# Designing a minibinder against a DUF1292 domain-containing protein

Our target is a DUF1292 domain-containing protein from Eubacteriales.

Target sequence: MDPFAVMLMEKNKESGVLEKEIENYTISNHGNLIESIYMIHEEEKDLVYVKITTDKDVEDWEFPAILDYYDEDTLKNVALSCKEIEDTYNPTWEVVVEFIPIQDEMQKKLQALLNKHKEQLDEVYDTIKGKKEEYK

Starting binder sequence: SIKRDLSKFAKKQLKSMLSKTAKELEKHKIDEEEIERLLRKINNIYNNEVDKFIKDIKDDDDDDEDKEKLIKELEKLFQYFKSLVKEAIQ

Computed backbone of the complex, before any changes:
């Protein structure tokens, strides 16, 4: 697997614009599942928002099926929250984690998140096989 | 939905632009790691701005007007990204 570069930028809460480069990470596996990533500075802690998606362009019937069968609680041990995002091209989830200033530790957290997400995706893909008629 | 259709349109535009940008940077012999870093920065900024636009679309807006507004926003983004590419080439 070729390494996958990830750049974390700070999002200005008032303008909504990504302005400051915070850190770069090298993700060994499944980095292609990250659609976007940014940090918001809060009073008590910095929060990292990660939009993760599918590793393929899904068929129209697969879109609602994947959302129905994806268990968002699967990520509770590695993230503060996980929720689906509407109106996206492929199924996409917004995951929130705490920022870790130590690069290697944040990098490990992102890798663990992506590994768990990929595992869940693969289980969902298998589970929805044969359910096409239910989603026509 | 109009929001999903516009999201699909925007994603196709991004993929095309990233491919063209990568080829231009390779033509100028920019290091592969720096190319990847710049493409990731562009991808992040683009997706953030498109997400903001899509989120602000109102149900009562005309679909054709929404698409035209998106295209104008994308043109502004492309000009900004061109400036980032020019800086990287220097």
């Amino acid at each position: 697997m070729d390494p996958f570069a990830v750049m974390l930028m700070e999002k200005n809460k008032e303008s909504g614009v990504l302005e400051k480069e915070i850190e770069n990470y090298t993700i060994s596996n499944h980095g292609n599942l990250i659609e976007s990533i940014y940090m918001i500075h809060e009073e008590e802690k910095d929060l990292v928002y990660v939009k993760i998606t599918t590793d393929k362009d899904v068929e129209d019937w697969e879109f609602p099926a994947i959302l129905d069968y994806y268990d968002e609680d699967t990520l509770k041990n590695v993230a503060l929250s996980c929720k689906e995002i509407e109106d996206t091209y492929n199924p996409t989830w917004e995951v929130v984690v705490e920022f870790i200033p130590i690069q290697d530790e944040m990098q490990k957290k992102l890798q663990a998140l992506l590994n768990k997400h990929k595992e869940q995706l693969d289980e969902v893909y298998d589970t929805i096989k044969g359910k096409k008629e239910e989603y026509k | 939905s109009i929001k999903r259709d516009l999201s699909k349109f925007a994603k196709k535009q991004l993929k095309s632009m990233l491919s063209k940008t990568a080829k231009e940077l390779e033509k100028h012999k920019i290091d592969e790691e720096e190319i990847e870093r710049l493409l990731r920065k562009i991808n992040n900024i683009y997706n953030n701005e498109v997400d903001k636009f899509i989120k602000d679309i109102k149900d009562d807006d005309d679909d054709d007007e929404d698409k035209e507004k998106l295209i104008k926003e994308l043109e502004k983004l492309f000009q900004y990204f061109k400036s980032l590419v020019k800086e990287a080439i220097q």

Every structure here is a computer model, and every verdict on binding is a prediction drawn from such models, with nothing measured.

## Helix 2 and the region around target Glu35

We begin with R40K/D51R, a large predicted loss for binding. In the starting design, the binder's Arg40 rests against target Phe4, and its Asp51 forms a salt bridge with target Lys51. The variant cannot be placed reliably on the target. An arginine facing that lysine could turn attraction into repulsion, but we cannot separate the two mutations. The starting design remains our working design.

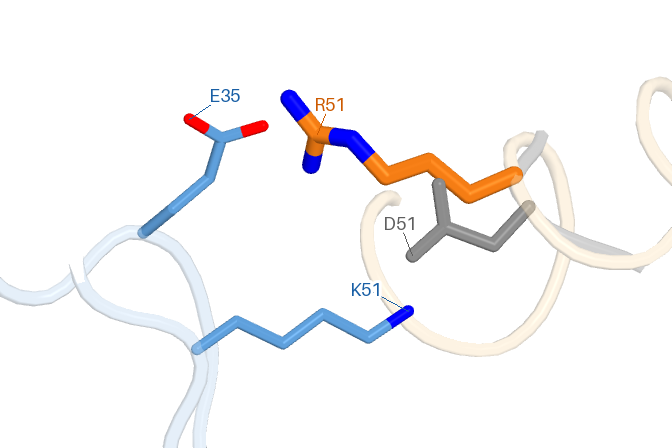
D51R, laid onto the earlier design's pose near target Glu35 and Lys51, with the old side chain gray, the new one orange and target residues blue. The close-ups each come from a single predicted structure, whose polar contacts are dashed; the text counts only contacts that most of the models share.

Relative to the working design, N43Y is predicted to bind about the same. The binder's Asn43 hydrogen-bonds to the backbone of target Glu35. Tyrosine bonds to the backbone of target Ile34 instead and leans against Glu35. That looks like an even trade, and we keep asparagine.

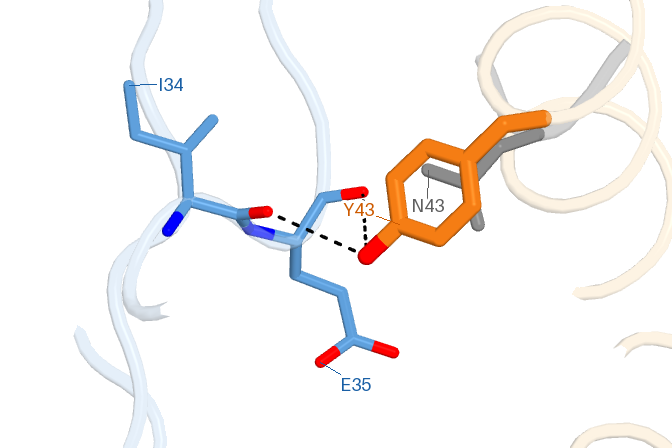
N43Y beside target Ile34 and Glu35.

For N47H, the prediction is an improvement. The binder's Asn47 also bonds to the Glu35 backbone, whereas histidine lies against target Glu35 and Ser36. Elsewhere, binder Arg40 picks up target Val6, and binder Lys11 loses its salt bridge to Glu35. A flat, polar ring may cover this stretch of strand better than a small amide. N47H joins the working design.

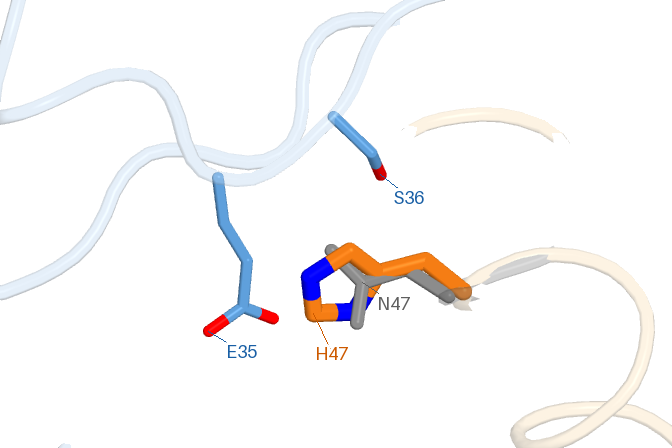
N47H beside target Glu35 and Ser36.

## The start of helix 1 and the middle of helix 2

Variant R4Q/E36K is predicted to lower affinity. The binder's Arg4 touches target Phe63 and Asp87 and bonds to the backbone of Thr88 and Tyr89. Glutamine keeps only the bond to Thr88. Binder position 36 just grazes the target with either side chain, so the thinner contact at position 4 is the likelier cause, though this pair cannot prove it. We keep neither mutation.

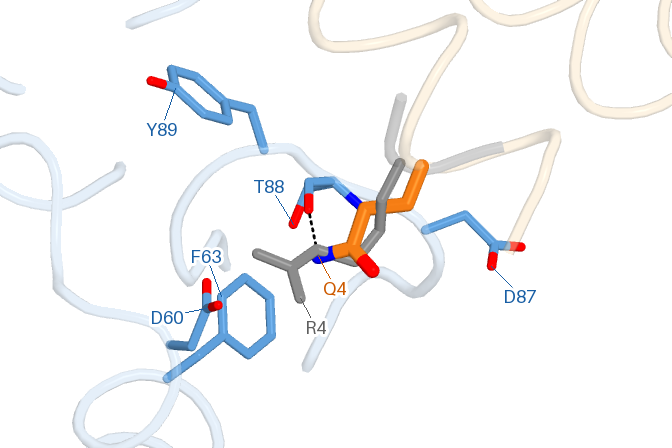
R4Q with target Asp60, Phe63, Asp87, Thr88 and Tyr89.

The binder with R37I/L74I is expected to outbind the working design. Its Arg37 lay against target Met7 and Asn24, and isoleucine keeps the Asn24 contact. Position 74, in helix 3, has no lasting contact with the target either way. Meanwhile, binder Asn44 gains a bond to the backbone of target Ile37, binder Lys41 leaves Met7, and binder Asp51 comes close to the like-charged target Glu35. Helix 2 may settle better against the strands, but neither mutation can claim the credit alone. We carry both forward.

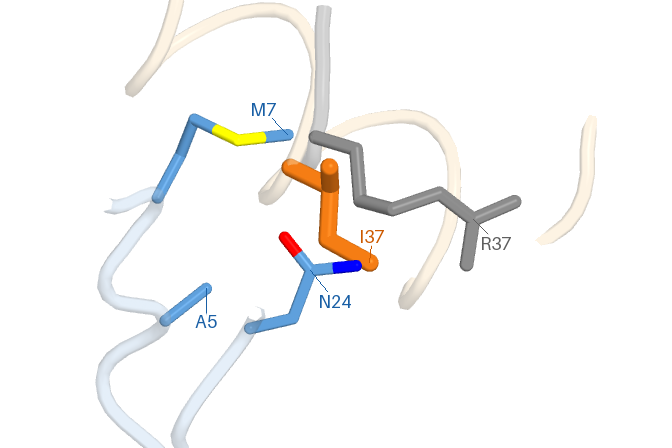
R37I with target Ala5, Met7 and Asn24.

R4E/N43S is a large loss for predicted binding, and the model finds no convincing way to dock it. In the working design, binder Arg4 pairs with target Asp60, touches Phe63 and bonds to the Tyr89 backbone, while binder Asn43 bonds to the Glu35 backbone. Glutamate would bring negative charge to an acidic patch, and serine may be too short to replace asparagine. Either could matter, and we drop both.

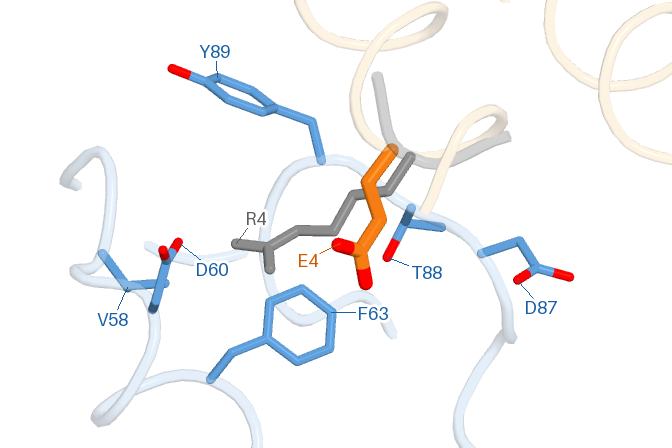
R4E with target Val58, Asp60, Phe63, Asp87, Thr88 and Tyr89.

## The target's loops and strand faces

Compared with the working design, S7L/K41N probably binds far worse. Leucine keeps binder Ser7's contacts with target Thr88 and Tyr89 but cannot make its hydrogen bond to the Asp87 backbone. Binder Lys41 lay against target Met9 and formed a salt bridge with Glu21, whereas asparagine turns to Leu18 and its backbone. The whole binder shifts, and new contacts from its Lys3 and Arg4 apparently do not compensate. Both mutations remove a polar link, so the blame stays unassigned and the working design stands.

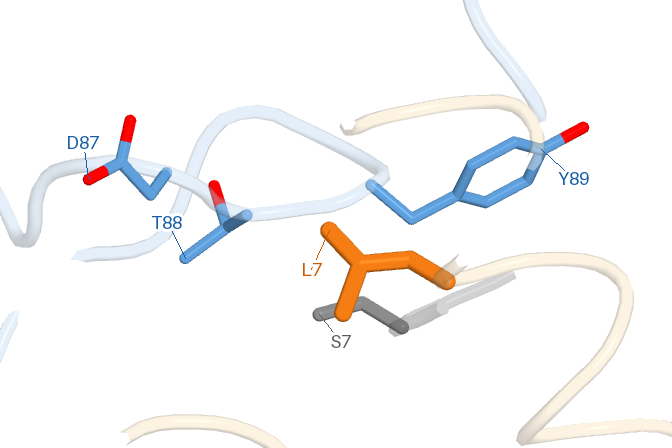
S7L beside target Asp87, Thr88 and Tyr89.

N48D comes out as a major predicted setback. The binder's Asn48 hydrogen-bonds to target Lys11 and the Gly16 backbone while touching Leu18. Aspartate keeps Leu18 and even forms a salt bridge with that lysine, but the Gly16 bond goes. An amide can donate a hydrogen bond and a carboxylate cannot, which may matter more here than a charge pair. Asparagine stays.

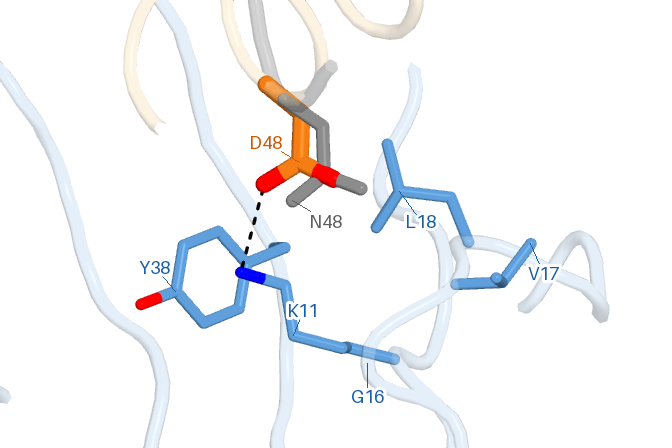
N48D among target Lys11, Gly16, Val17, Leu18 and Tyr38.

The model classes K8R/I37Q as affinity-lowering. Binder position 8 still touches target Tyr89, and position 37 still touches target Asn24. Binder Ser7 loses Tyr89, while binder Lys41 regains Met7. These small changes do not really explain the result. A preference for a nonpolar residue at 37 is possible but unproven, and we leave both mutations behind.

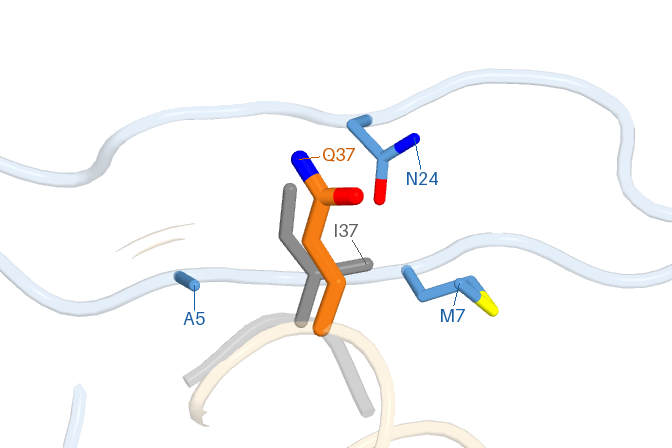
I37Q with target Ala5, Met7 and Asn24.

The binder with S7I falls far short of the working design in predicted binding. Isoleucine touches target Asp87, but gives up serine's bond to that backbone and its contacts with Thr88 and Tyr89. New salt bridges, from binder Lys3 to Asp87 and binder Lys11 to target Glu35, do not rescue it. Recall that leucine lost the same bond. This loop seems to prefer a small polar neighbor, so we keep serine.

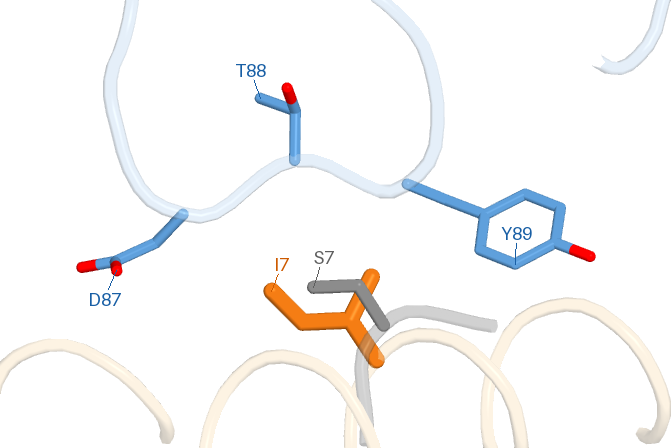
S7I beside target Asp87, Thr88 and Tyr89.

R4M is a large predicted loss for binding, with no dependable placement on the target. Methionine is long and flexible, but it cannot reproduce binder Arg4's salt bridge to target Asp60 or its bond to the Tyr89 backbone. A greasy side chain may sit poorly in this largely polar patch. Arginine stays.

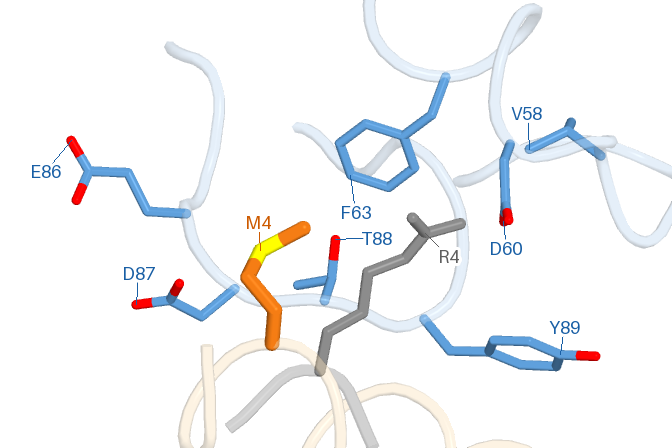
R4M, laid onto the earlier design's pose, with target Asp60, Phe63, Asp87, Thr88 and Tyr89.

Against the working design, N48F probably binds much worse. Phenylalanine spreads across target Lys11, Gly16, Val17, Leu18 and Tyr38, but makes neither of binder Asn48's hydrogen bonds. Farther away, binder His47 loses target Ser36, and binder Ser7 switches its backbone partner from Asp87 to Tyr89. Taken with the aspartate result, this suggests that the site values the amide's hydrogen bonding over extra surface. We keep Asn48.

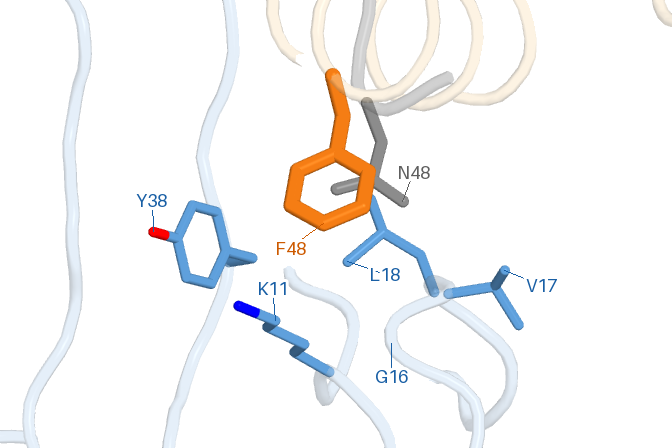
N48F among target Lys11, Gly16, Val17, Leu18 and Tyr38.

## Helix 2 along the strand from target Phe4 to Met9

The prediction for R40H/K41L is a large setback. Binder Arg40 touches target Phe4 and Ala5, whereas histidine touches Phe4, Val6 and Met7 and bonds to the Met7 backbone. Leucine at 41 gives up the salt bridge to target Glu21 and only brushes Met7 and Met9. Both variants that replace Lys41 have fared badly, which hints that the bridge matters, but each carries a second mutation. We take neither change.

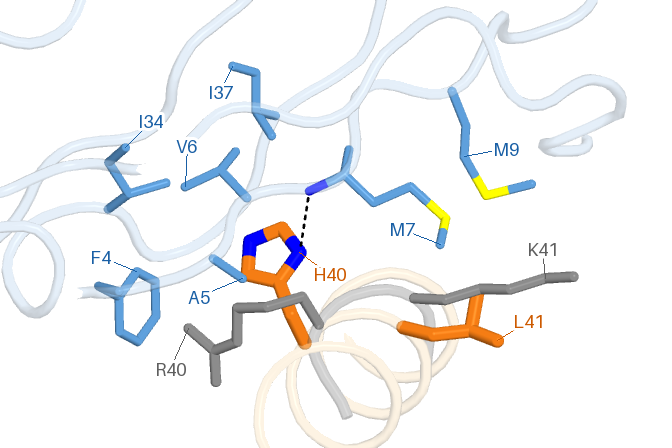
R40H/K41L with target Phe4, Ala5, Val6, Met7, Met9, Ile34 and Ile37.

Variant N44L/D51R is computed to be strongly affinity-lowering, and no trustworthy complex emerges. Binder Asn44 bonds to the backbone of target Met7 and Ile37, which a leucine side chain cannot do. Arginine at 51 would relieve the like-charge contact with target Glu35 but break the bridge to target Lys51. This is another failed pair containing D51R, although we have not seen that mutation alone. The working design is unchanged.

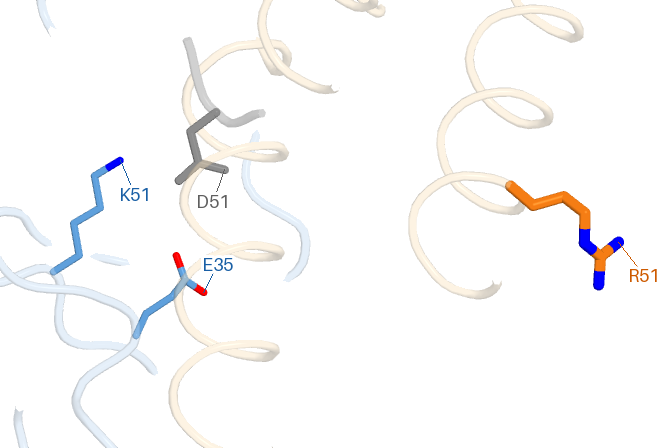
D51R, laid onto the earlier design's pose, near target Glu35 and Lys51.

The binder with R40S is predicted to outbind the working design. Arginine lay against target Phe4 and Ala5, while serine sits against Val6 and Met7 and bonds to the Met7 backbone. Binder Lys41 now touches Met7 too, and binder Asn44 nestles against target Ile37. Histidine made that backbone bond as well, but in company with K41L. Serine's small size may let the helix fit more snugly against the strand. R40S enters the working design.

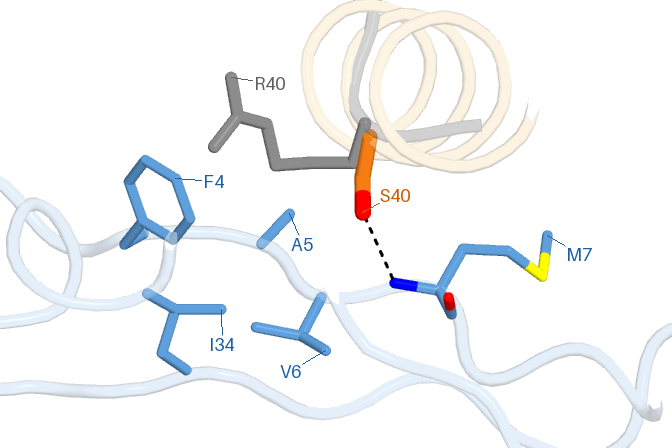
R40S with target Phe4, Ala5, Val6, Met7 and Ile34.

## Helix 1 and the contact with target Met9

K3R is neutral for predicted binding. At binder position 3, lysine and arginine both rest against target Asp87. One long, positive side chain seems to serve as well as the other, and we keep lysine.

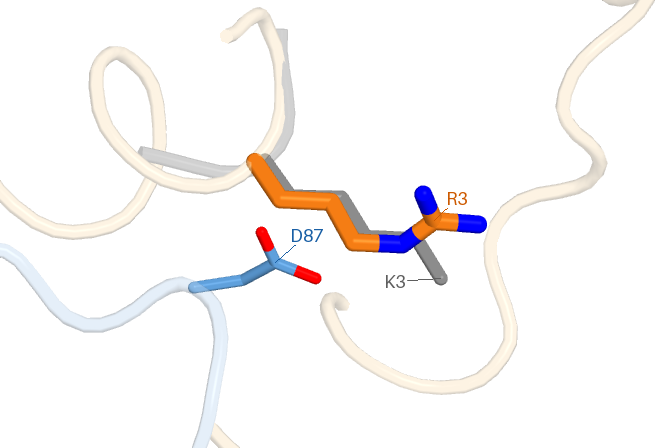
K3R beside target Asp87.

Relative to the working design, T21I probably binds the same. Neither threonine nor isoleucine at this spot on the binder's helix 1 keeps any contact with the target, so little change is what we would expect. Threonine stays.

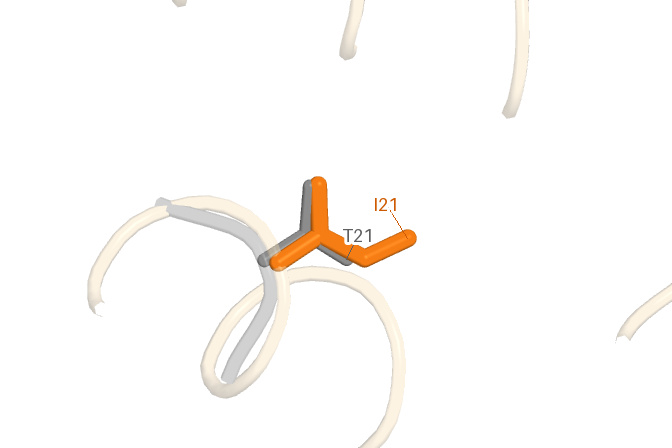
T21I, with no target residue close enough to be drawn.

For R4S, the prediction is a neutral change. In the current working design, binder Arg4 touches target Phe63 and bonds to the Tyr89 backbone. Serine only skims Asp87, Thr88 and Tyr89. Binder Ser7 also loses its Asp87 bond, and binder Lys11 loses Tyr89. The contacts do not explain why this costs so little. Perhaps a small polar residue is tolerable where methionine is not, or perhaps R40S has made helix 1 less critical. We keep arginine, but cannot call it or the Ser7 bond indispensable.

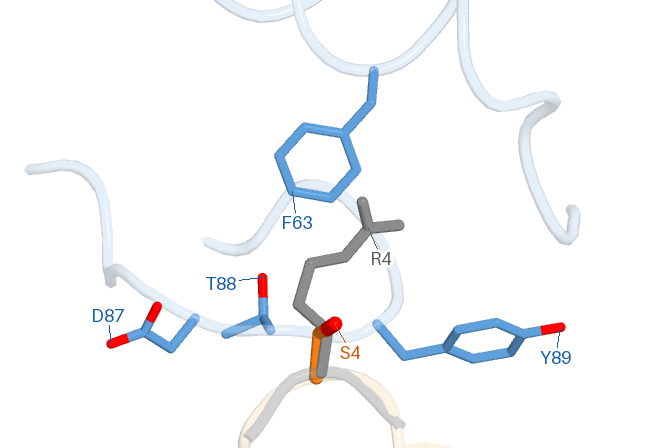
R4S with target Phe63, Asp87, Thr88 and Tyr89.

Variant I45L is predicted to preserve affinity. At binder position 45, isoleucine and leucine both lie against target Met9 and Leu18. This nonpolar patch seems to accept either shape, and we keep isoleucine.

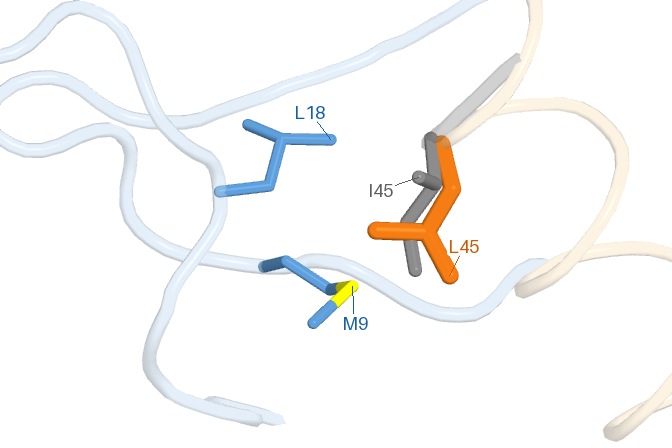
I45L beside target Met9 and Leu18.

## The whole interface

The best design overall carries R37I, R40S, N47H and L74I. It is predicted to bind far better than the starting design, and its interface is modeled with confidence.

Final binder sequence: SIKRDLSKFAKKQLKSMLSKTAKELEKHKIDEEEIEILLSKINNIYHNEVDKFIKDIKDDDDDDEDKEKLIKEIEKLFQYFKSLVKEAIQ

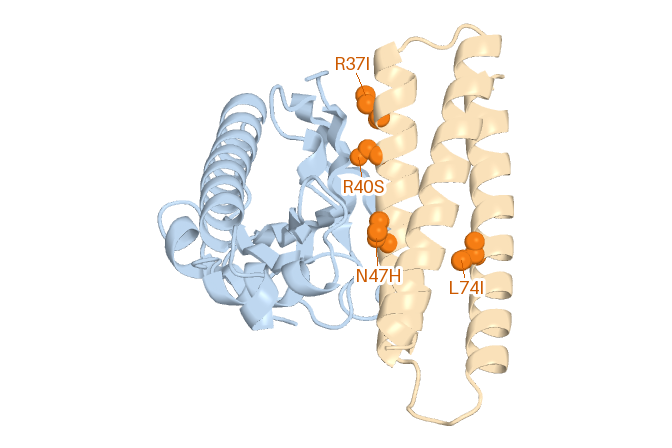
The whole final complex, with the target pale blue, the binder pale orange and the side chains that differ from the start shown as orange spheres.

So what does this target want? Along the binder's helix 2, the predictions favor a small serine at 40 against target Val6 and Met7, histidine at 47 over Glu35 and Ser36, and asparagine at 48 bonding to target Lys11 and Gly16. Position 45 takes either isoleucine or leucine against Met9 and Leu18, and position 43 takes asparagine or tyrosine. With less certainty, because they changed only in pairs, the predictions favor binder Ile37 together with Ile74, Asn44 for its backbone bonds, and Lys41 and Asp51 for their salt bridges to target Glu21 and Lys51.

On helix 1, they favor serine at 7 beside the target's loop from Asp87 to Tyr89, either lysine or arginine at 3, and arginine at 4, where serine also serves in the final design.

They disfavor bulky nonpolar residues at binder position 7, methionine at 4, and aspartate or phenylalanine at 48. More tentatively, they warn against glutamate or glutamine at 4 and arginine at 51. Throughout, a close fit and well-placed hydrogen bonds to the target's backbone appear to count for more than added bulk or an extra salt bridge.